The target is thioredoxin from Methanomicrobiales.

Target sequence: MAVKVLSFYQDGCMGCLEQESINKEIEADLEIEIEAIDAKEHQEYISRYGLKVTPTTIILCDDQVVEKVEGILLQEEFLELLTKYL

Starting antibody Fv, numbered sequentially along each chain: VH: QVQLQQSGAELVRPGTSVKVSCKASGYDFTDDIIEWIKQRPGQGLEWIGVIFQLLDFANYNEKFRVKATLTADKSSSTAYMQLSSLTSDDSAVYFCARDPFDYWGQGTLVTVSA VL: DIVMTQAAPSVPVTPGESVSISCRSSKSLSTTIARLLLFWFLQRPGQSPQVLIYRLTKRASGVPDRFSGSGSGTAFTLRISRVEAEDVGVYYCMQFYGFPVTFGSGTRLEIK

In silico complex, binder last:
Amino acid sequence: MAVKVLSFYQDGCMGCLEQESINKEIEADLEIEIEAIDAKEHQEYISRYGLKVTPTTIILCDDQVVEKVEGILLQEEFLELLTKYL
Amino acid sequence: QVQLQQSGAELVRPGTSVKVSCKASGYDFTDDIIEWIKQRPGQGLEWIGVIFQLLDFANYNEKFRVKATLTADKSSSTAYMQLSSLTSDDSAVYFCARDPFDYWGQGTLVTVSA
Amino acid sequence: DIVMTQAAPSVPVTPGESVSISCRSSKSLSTTIARLLLFWFLQRPGQSPQVLIYRLTKRASGVPDRFSGSGSGTAFTLRISRVEAEDVGVYYCMQFYGFPVTFGSGTRLEIK
């Protein structure tokens, strides 16, 4: 089962700054890579994933969306979600 | 050089609507998001909500979810807040600010009177 | 909602002296992440608010180093050393830790 984590952000988004800090802790704790994607630079993803807010976190398993979290995803919840698929 | 220029003061009657504008200049309007804040005369600050203009979506303080509608026009670099079903409690100065609250508009006074 | 309380509605000060302005939250904000979510603003008479401190302790651009923020848990402090006449106005704390965003009630700094 291939797990991929996408973190969508915008420059200047205050919640995105918070999510960036959380994502770094998760990457360190679980030794995984979270792909940070600038929604403005990759606007094709806005419709593909139905992005409404930033930050938005997408978890993929075998290229299928298994989680979509809109807004700040705090470290404890993030760890709980990821352990379902790791 | 960054500036948020708000529309002028409004004197309106109860039960009507008003639309306040916030025009951004000196930066790319889609690089930030716009926050809206209410301040009644001599009172503190109250967060209304935020517009994600790139994504065309607004997130609201539940207190204002029915009262306020936040929109944006990317082609004119302008954010809007519409207040509906106005009462005297809506008389206030309304500010727009960009994240992370480093630049604020000058404020728009809305006065609701019969 | 997280209630931000500034117990002192005004604080008198003599120019050149130091003052501290307090803010308390109704819930603990003391996590590593919560430090990114506490702001201080100054609103001078007739002006829009301006950010002084973001992320608990970081001074905004152009803010003199005589302004400093500190705190943890539910208790936060803005310290102003060597107060000047231009520092008069109303000071607000703000939290972005919990939704919705909330501001303190404000503390007016007054010259004696």
């Amino acid at each position: 089962m291939a797990v991929k984590v996408l973190s969508f952000y915008q420059d200047g988004c205050m919640g995105c700054l918070e999510q960036e800090s959380i994502n770094k802790e998760i990457e360190a704790d679980l030794e995984i890579e979270i792909e940070a994607i600038d929604a403005k630079e990759h606007q094709e993803y806005i419709s593909r994933y139905g992005l409404k807010v930033t930050p938005t976190t997408i978890i993929l398993c075998d290229d299928q969306v298994v989680e979509k979290v809109e807004g700040i995803l705090l470290q404890e919840e993030f760890l709980e979600l990821l352990t379902k698929y790791l | 050089q960054v500036q948020l220029q708000q529309s002028g003061a409004e004197l309106v009657r109860p039960g009507t609507s008003v639309k306040v504008s916030c025009k951004a200049s000196g930066y790319d309007f889609t690089d930030d998001i716009i926050e809206w804040i209410k301040q009644r005369p001599g009172q503190g600050l109250e967060w209304i909500g935020v517009i994600f203009q790139l994504l065309d979506f607004a997130n609201y303080n539940e207190k204002f979810r029915v009262k306020a509608t936040l929109t944006a026009d990317k082609s004119s670099s302008t954010a809007y807040m519409q207040l509906s079903s106005l009462t005297s409690d809506d008389s206030a100065v309304y500010f727009c600010a960009r994240d992370p609250f480093d630049y604020w508009g000058q404020g728009t006074l809305v006065t609701v009177s019969a | 909602d997280i209630v931000m309380t500034q117990a002192a509605p005004s604080v008198p000060v003599t120019p050149g002296e130091s003052v501290s302005i307090s803010c308390r939250s109704s819930k603990s904000l003391s996590t590593t992440i919560a430090r990114l979510l506490l702001f201080w603003f100054l609103q001078r008479p007739g002006q829009s608010p301006q950010v002084l401190i973001y992320r608990l302790t970081k001074r905004a651009s152009g803010v003199p180093d005589r302004f400093s923020g500190s705190g943890s848990g539910t208790a936060f402090t803005l310290r102003i050393s060597r107060v000047e006449a231009e520092d008069v106005g109303v000071y607000y704390c703000m939290q972005f830790y919990g939704f919705p965003v909330t501001f303190g009630s404000g503390t007016r700094l007054e010259i004696k």

All structures and binding effects described here are computed by a model rather than measured.

## Variant 1

Heavy-chain Phe57Trp and light-chain Phe96Asn replace rings that rest on target Lys52 and Val53, and on target Met14, respectively. In the starting design, the pair is predicted to be strongly unfavorable to binding.

The model finds no reliable placement for the variant. Tryptophan may be too bulky, or asparagine too small and polar to cover methionine. The starting sequence remains the working design.

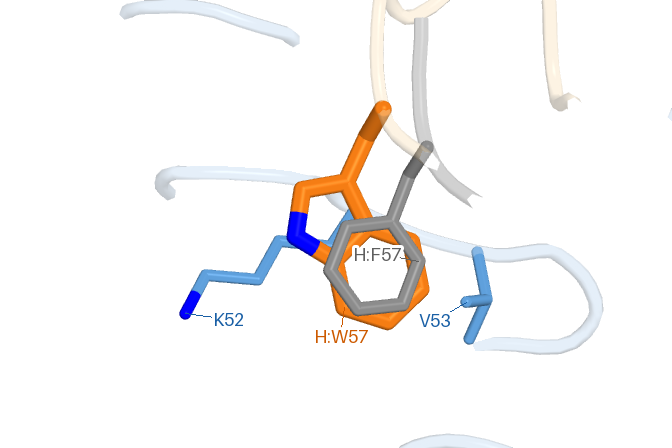
Heavy-chain Phe57Trp beside target Lys52 and Val53, with the old side chain gray, the new one orange and target residues blue. Each close-up shows one of several predicted models, with close polar atoms joined by dashes; only those that persist from model to model count as bonds in the text.

## Variant 2

The heavy chain takes Asp31Gln, Asp32Glu and Phe57Leu. Asp31 forms a salt bridge with target Lys40, Asp32 grazes target Asp11 and Gly12, and Phe57 lies against target Lys52 and Val53. Together they make for a much worse predicted binder.

No dependable complex emerges. Losing both a charge pair and an aromatic surface could account for this, and the replacements are dropped.

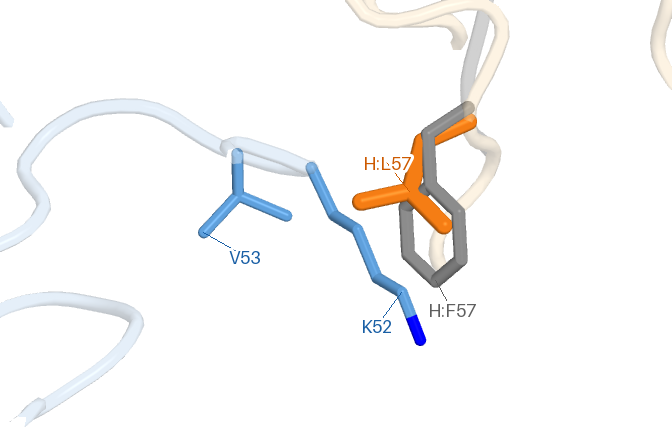
Heavy-chain Phe57Leu near target Lys52 and Val53, with the variant laid onto the earlier design's pose.

## Variant 3

Heavy-chain Asp28Lys and Glu35Lys each reverse a charge. Asp28 pairs with target Lys40, while Glu35 has no consistent target contact. Compared with the working design, they produce far looser modelled binding.

The bound arrangement is uncertain. Heavy-chain Lys28 would probably repel target Lys40, and Lys35 might disturb the antibody itself. Both acidic residues stay.

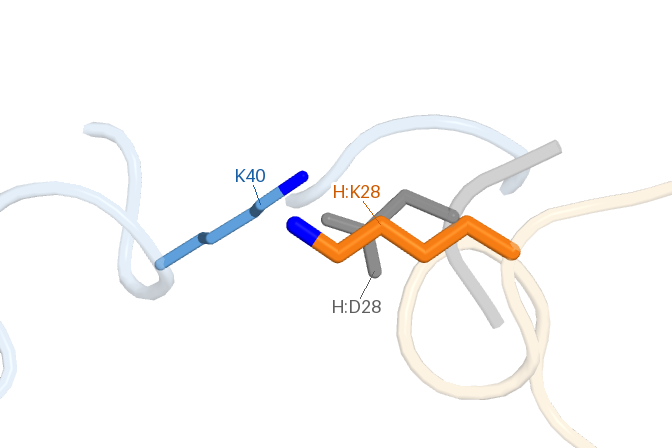
Heavy-chain Asp28Lys beside target Lys40.

## Variant 4

Heavy-chain Asp31Ser removes a salt bridge to target Lys40, and light-chain Ile33Asp replaces a nonpolar contact with target Ile22. The pair leaves predicted binding about where it was, and the working design is unchanged.

Heavy-chain Ser31 makes a backbone-to-backbone hydrogen bond with target Gly12, while light-chain Asp33 sits near the like charge of target Glu25. Elsewhere, heavy-chain Asp32 settles against target Gly12, light-chain Arg55 forms a salt bridge with target Glu18, and light-chain Tyr97 meets target Leu74. These gains may offset the losses and the repulsion.

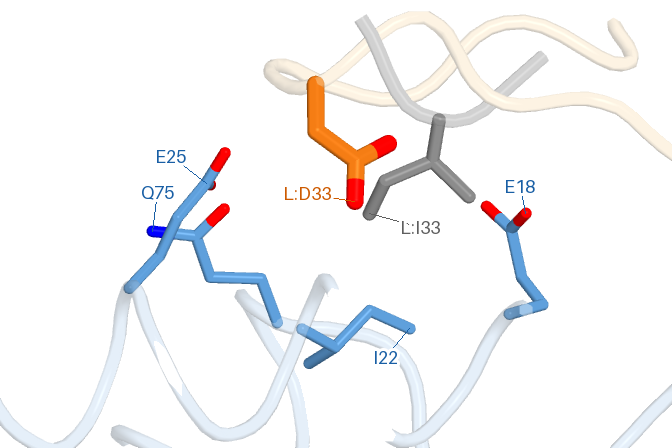
Light-chain Ile33Asp with target Glu18, Ile22, Glu25 and Gln75.

## Variant 5

Heavy-chain Leu54Tyr alters a CDR-H2 contact with target Gln10, Ala39 and Lys40, and light-chain Phe39Tyr alters a ring touching target Met14. In the model, the combination seems highly unfavorable to binding.

There is no trustworthy pose to inspect. Tyrosine may crowd the leucine's site, or the added hydroxyl may be poorly accommodated near methionine. Neither is kept.

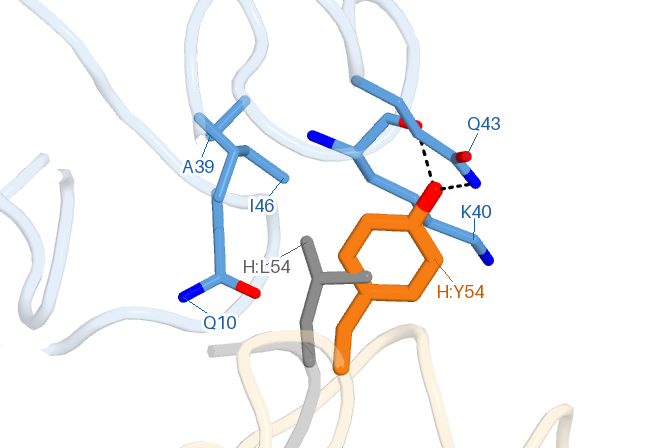
Heavy-chain Leu54Tyr among target Gln10, Ala39, Lys40, Gln43 and Ile46.

## Variant 6

This variant combines heavy-chain Asp31Ser, Leu55Phe and Asp99Asn. Asp31 pairs with target Lys40, Leu55 touches target Ile46, Lys52 and Val53, and Asp99 lies against target Met14 and hydrogen-bonds to its backbone. The set makes for a far worse computed binder and is discarded.

The model cannot place it with confidence. Neutral asparagine may accept the backbone hydrogen bond less well than aspartate, though that replacement is not tested alone.

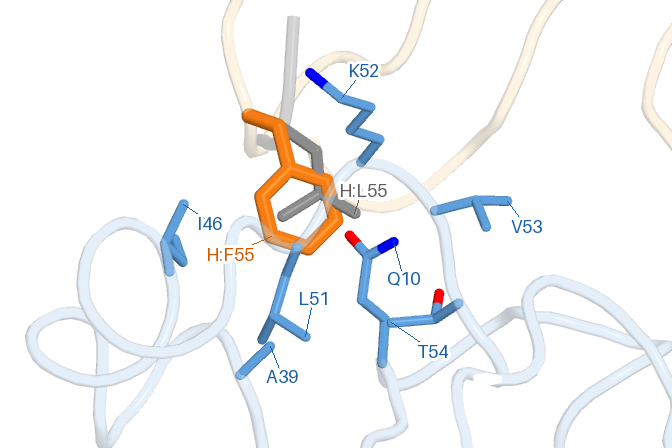
Heavy-chain Leu55Phe with target Gln10, Ala39, Ile46, Leu51, Lys52, Val53 and Thr54.

## Variant 7

Light-chain Ile33Tyr and Leu37Phe put rings at CDR-L1 positions that touch target Ile22 and Glu18, respectively. Relative to the working design, they produce tighter predicted binding, and both are carried forward.

Light-chain Phe37 keeps the target Glu18 contact and reaches target Ile72, whereas Tyr33 only brushes target Ile22 and Gln75. Light-chain Arg55 also gains a salt bridge to target Glu18, and light-chain Tyr97 contacts target Leu74. Broader coverage of this helix and the neighboring loop is the likely benefit.

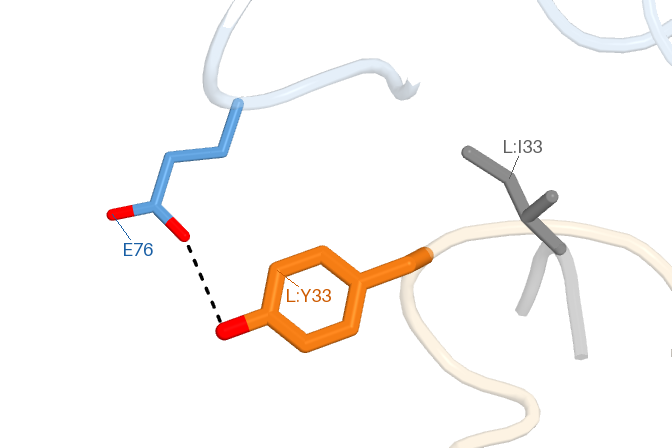
Light-chain Ile33Tyr near target Glu76, with the old binder laid onto the new pose.

## Variant 8

Heavy-chain Phe57Val shrinks the side chain on target Lys52 and Val53, and light-chain Phe37Tyr adds a hydroxyl to the ring on target Glu18 and Ile72. They shift modelled binding sharply for the worse and are set aside.

No convincing complex is found. Valine may be too short to cover the same surface, or the hydroxyl may be buried without a partner.

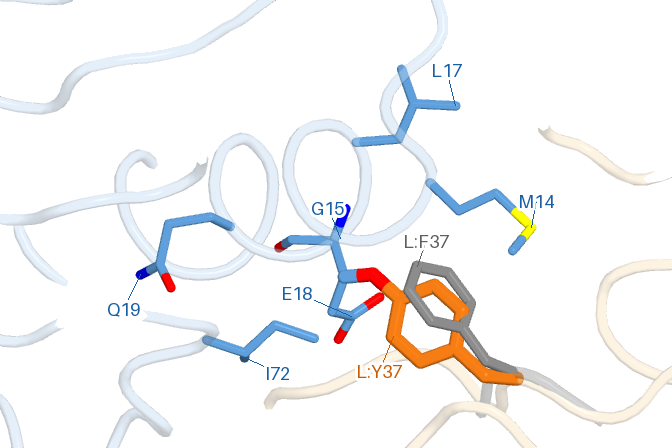
Light-chain Phe37Tyr with target Met14, Gly15, Leu17, Glu18, Gln19 and Ile72.

## Variant 9

The heavy chain receives Asp31Ser, Ile33Pro and Leu55Phe. In the working design, Asp31 bonds to target Lys40 and the Gly12 backbone, Ile33 skims target Gln10, and Leu55 contacts target Ile46, Leu51, Lys52 and Val53. The prediction indicates that this set is favorable to binding, and it joins the working design.

Heavy-chain Phe55 keeps the leucine's contacts and adds target Gln10, Ala39 and Thr54. Pro33 fits against target Gln10 and Cys13, and Ser31 hydrogen-bonds to target Lys40. Heavy-chain Asp99 reaches target Cys13, although heavy-chain Thr30 and Pro100 lose contacts with target Lys40 and Met14, respectively.

Fuller packing against the target's loops probably explains the gain. Variant 6 also had Ser31 and Phe55, so the difference lies in adding Pro33, keeping Asp99, or both.

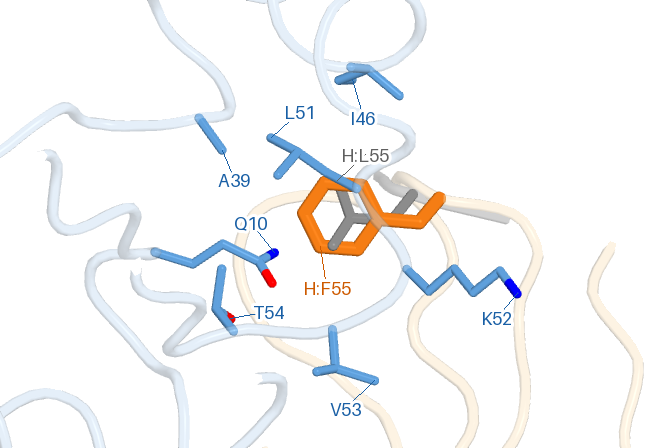
Heavy-chain Leu55Phe among target Gln10, Ala39, Ile46, Leu51, Lys52, Val53 and Thr54.

## Variant 10

Heavy-chain Pro33Leu changes the contact with target Gln10 and Cys13. Light-chain Phe96Ile removes a CDR-L3 ring that now spans target Met14, Gly15, Glu18 and Ile72. They make for a much poorer predicted binder and are not retained.

Heavy-chain Leu33 merely grazes target Gln10 and Gly12, and light-chain Ile96 holds only target Met14. Heavy-chain Asp99 also loses target Cys13. Since both new residues are nonpolar, shape appears to matter beyond hydrophobicity.

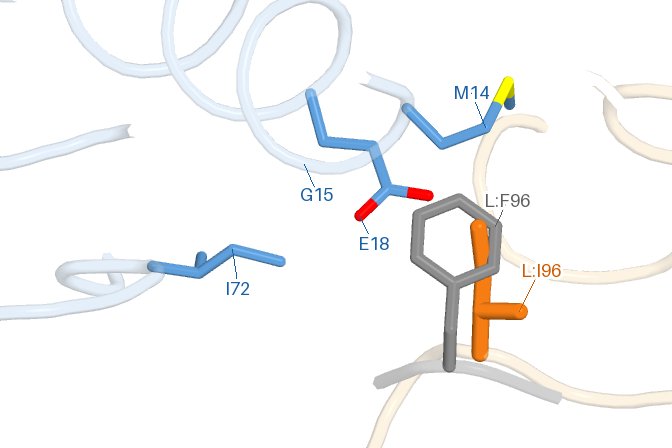
Light-chain Phe96Ile with target Met14, Gly15, Glu18 and Ile72.

## Variant 11

Heavy-chain Phe52Asn replaces a ring on target Val53 and Thr54, and light-chain Thr32Ser trims a residue in faint contact with target Glu76. Computed binding is far looser than for the working design, which stands.

Heavy-chain Asn52 hydrogen-bonds to target Gln10 instead, heavy-chain Phe57 slips off target Val53, and light-chain Ser32 has no lasting contact. The hydrogen bond probably cannot repay the lost nonpolar packing.

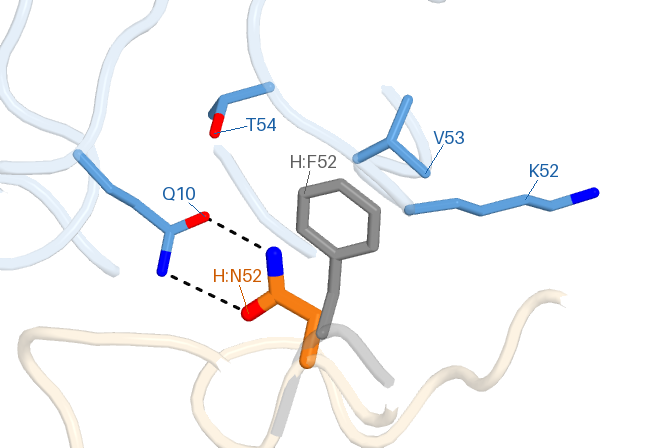
Heavy-chain Phe52Asn with target Gln10, Lys52, Val53 and Thr54.

## Variant 12

Heavy-chain Phe52Met and Phe55Trp change neighboring CDR-H2 rings. Both touch target Val53 and Thr54, and Phe55 extends into a pocket that includes target Ala39, Ile46 and Leu51. The pair shifts predicted binding very unfavorably and is dropped.

The model settles on no reliable pose. Tryptophan may overfill the pocket, and flexible methionine may substitute poorly for a flat ring.

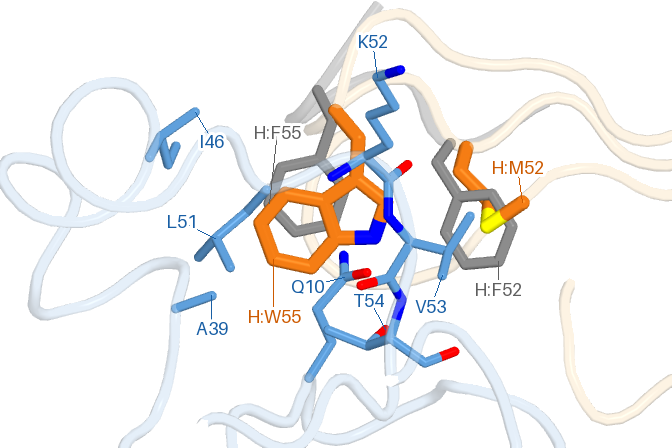
Heavy-chain Phe55Trp and Phe52Met, laid onto the earlier design's pose, with target Gln10, Ala39, Ile46 and Leu51 through Thr54.

## Variant 13

Heavy-chain Phe55Tyr adds a hydroxyl in that same pocket, and light-chain Ala34Val enlarges a residue with no regular target contact. These replacements seem strongly unfavorable to modelled binding, and neither is adopted.

The complex is too uncertain to show contacts. Burying the hydroxyl could be costly, and branched valine could distort CDR-L1.

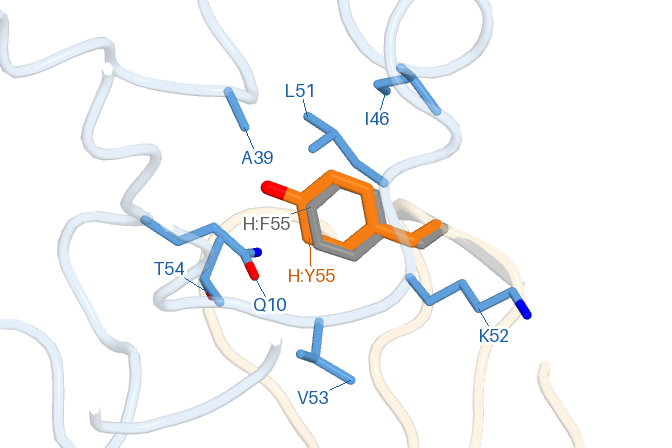
Heavy-chain Phe55Tyr, laid onto the earlier design's pose, with target Gln10, Ala39, Ile46 and Leu51 through Thr54.

## Variant 14

The pocket replacement heavy-chain Phe55Tyr now comes with light-chain Tyr97Lys, which removes a ring resting on target Leu74. This makes for a worse predicted binder, so the working design stays.

Heavy-chain Tyr55 keeps the pocket contacts and hydrogen-bonds to target Gln10, while light-chain Lys97 scarcely reaches target Leu74. The cost may come from that weakened packing or from stripping water off the hydroxyl. Because tyrosine fits here, light-chain Val34 may have contributed to the larger drop in variant 13.

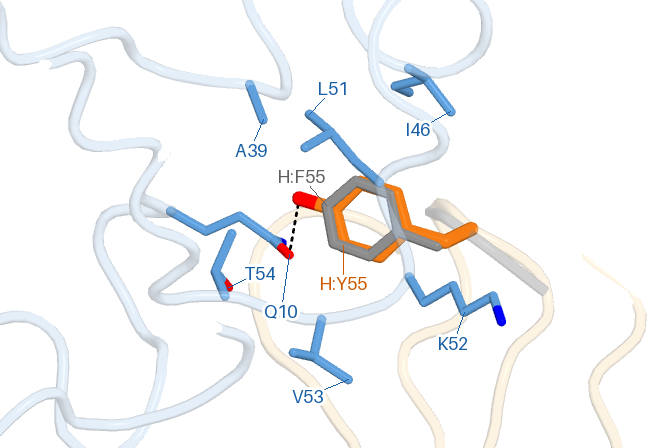
Heavy-chain Phe55Tyr with target Gln10, Ala39, Ile46 and Leu51 through Thr54.

## Variant 15

Heavy-chain Asp99Lys reverses the charge of a residue that touches target Cys13 and Met14 and bonds to the latter's backbone. Light-chain Tyr33Asp replaces a ring now lying on target Glu25 and Gln75. They produce much looser computed binding and are discarded.

No credible pose results. Lysine's side chain cannot accept a backbone hydrogen bond, and the new aspartate may repel target Glu25, although variant 4 tolerated it.

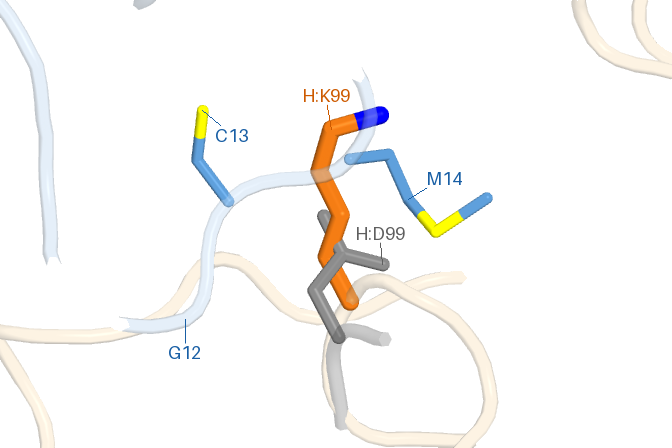
Heavy-chain Asp99Lys, laid onto the earlier design's pose, with target Gly12, Cys13 and Met14.

## Variant 16

Heavy-chain Phe57Leu and light-chain Phe39Ile exchange rings for smaller aliphatic groups. The first ring covers target Lys52 and Val53, the second target Met14. Predicted binding shifts steeply downward, and both rings stay.

Heavy-chain Leu57 retains only target Lys52, and light-chain Ile39 hardly meets target Met14. Heavy-chain Phe52, Phe55 and Asp99 each lose a contact too, suggesting that one or both of the replaced rings help seat the wider interface.

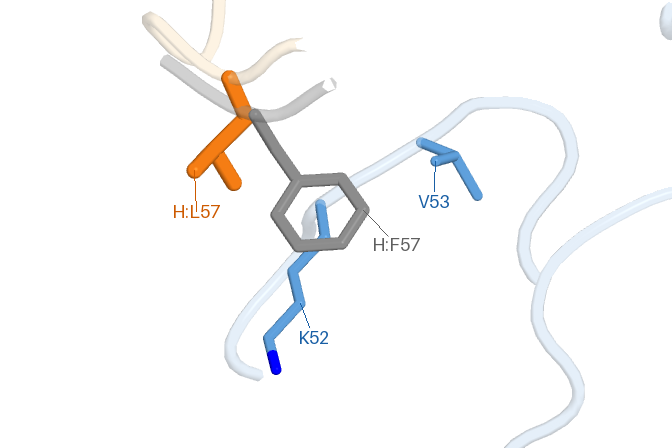
Heavy-chain Phe57Leu beside target Lys52 and Val53.

## Variant 17

Heavy-chain Ser31Asn changes a hydrogen-bond partner of target Lys40, and heavy-chain Phe101Lys changes a CDR-H3 ring against target Met14. The pair appears highly unfavorable to computed binding and is not kept.

Heavy-chain Asn31 preserves the hydrogen bond, but Lys101 makes only glancing contact with target Met14, and heavy-chain Pro33 comes away from target Gln10 and Cys13. Putting a charge in methionine's nonpolar surroundings is a plausible cause.

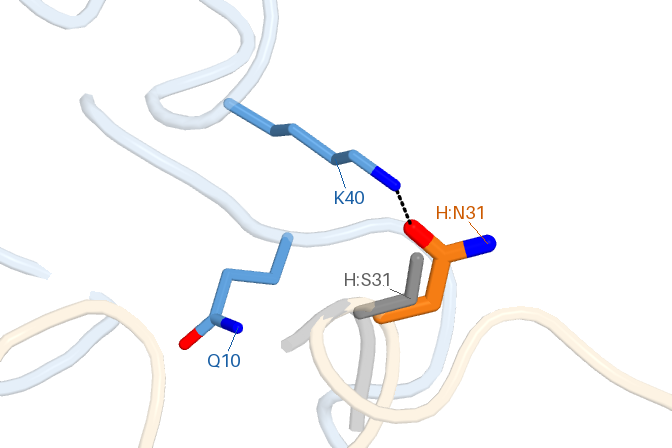
Heavy-chain Ser31Asn with target Gln10 and Lys40.

## Variant 18

Heavy-chain Asp32His replaces a residue that lightly touches target Gln10 and Gly12, and heavy-chain Phe101Leu replaces the ring on target Met14. They make for a better predicted binder, and both enter the working design.

Heavy-chain His32 rests against target Gly12, and neighboring Ser31 gains a backbone-to-backbone hydrogen bond with that glycine. Heavy-chain Leu101 maintains the target Met14 contact. A closer fit of CDR-H1 may explain the gain, though neither replacement is isolated.

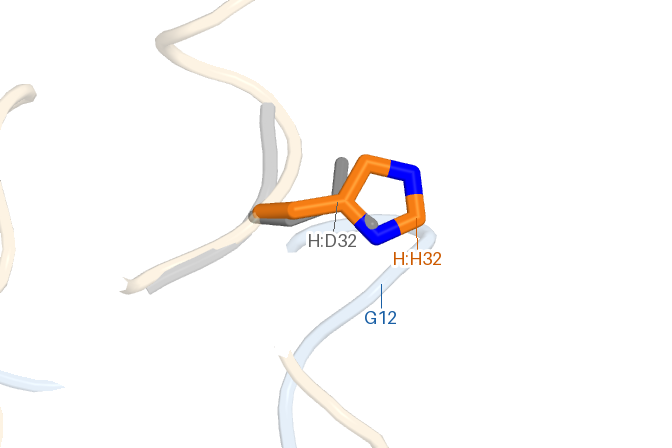
Heavy-chain Asp32His beside target Gly12.

## The resulting design

Variant 18 is the best overall and is predicted to bind far better than the start. It carries heavy-chain Asp31Ser, Asp32His, Ile33Pro, Leu55Phe and Phe101Leu, with light-chain Ile33Tyr and Leu37Phe.

Final sequence: VH: QVQLQQSGAELVRPGTSVKVSCKASGYDFTSHPIEWIKQRPGQGLEWIGVIFQLFDFANYNEKFRVKATLTADKSSSTAYMQLSSLTSDDSAVYFCARDPLDYWGQGTLVTVSA VL: DIVMTQAAPSVPVTPGESVSISCRSSKSLSTTYARLFLFWFLQRPGQSPQVLIYRLTKRASGVPDRFSGSGSGTAFTLRISRVEAEDVGVYYCMQFYGFPVTFGSGTRLEIK

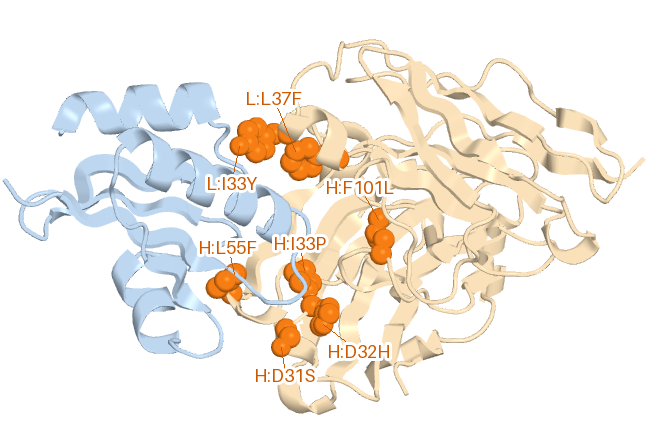
The whole final complex, with the target pale blue, the binder pale orange and side chains that differ from the start as orange spheres.

## What the predictions favor

Every variant combines replacements, so preferences at single positions are inferences. Around target Met14, the predictions favor a nonpolar enclosure of light-chain Phe39 and Phe96 with leucine or phenylalanine at heavy-chain 101, while heavy-chain Asp99 holds the methionine's backbone.

Along target Leu51 through Thr54, they favor phenylalanine at heavy-chain 52, 55 and 57, with heavy-chain Leu54 nearby on target Ala39 and Lys40. Target Lys40 also pairs with acidic heavy-chain Asp28, but serine suffices at heavy-chain 31. Heavy-chain His32 and Pro33 fit closely against the target loop from Gln10 to Cys13.

On the light-chain side, aromatic Tyr33, Phe37 and Tyr97 cover the surface around target Ile22, Ile72 and Leu74, and light-chain Arg55 complements target Glu18.

The predictions argue against lysine at heavy-chain 28, 99 or 101, and against smaller or polar substitutes for the rings at heavy-chain 52 and 57 or light-chain 39 and 96. Larger rings fare no better: every variant that turns an interface phenylalanine into tyrosine or tryptophan is predicted to bind more weakly.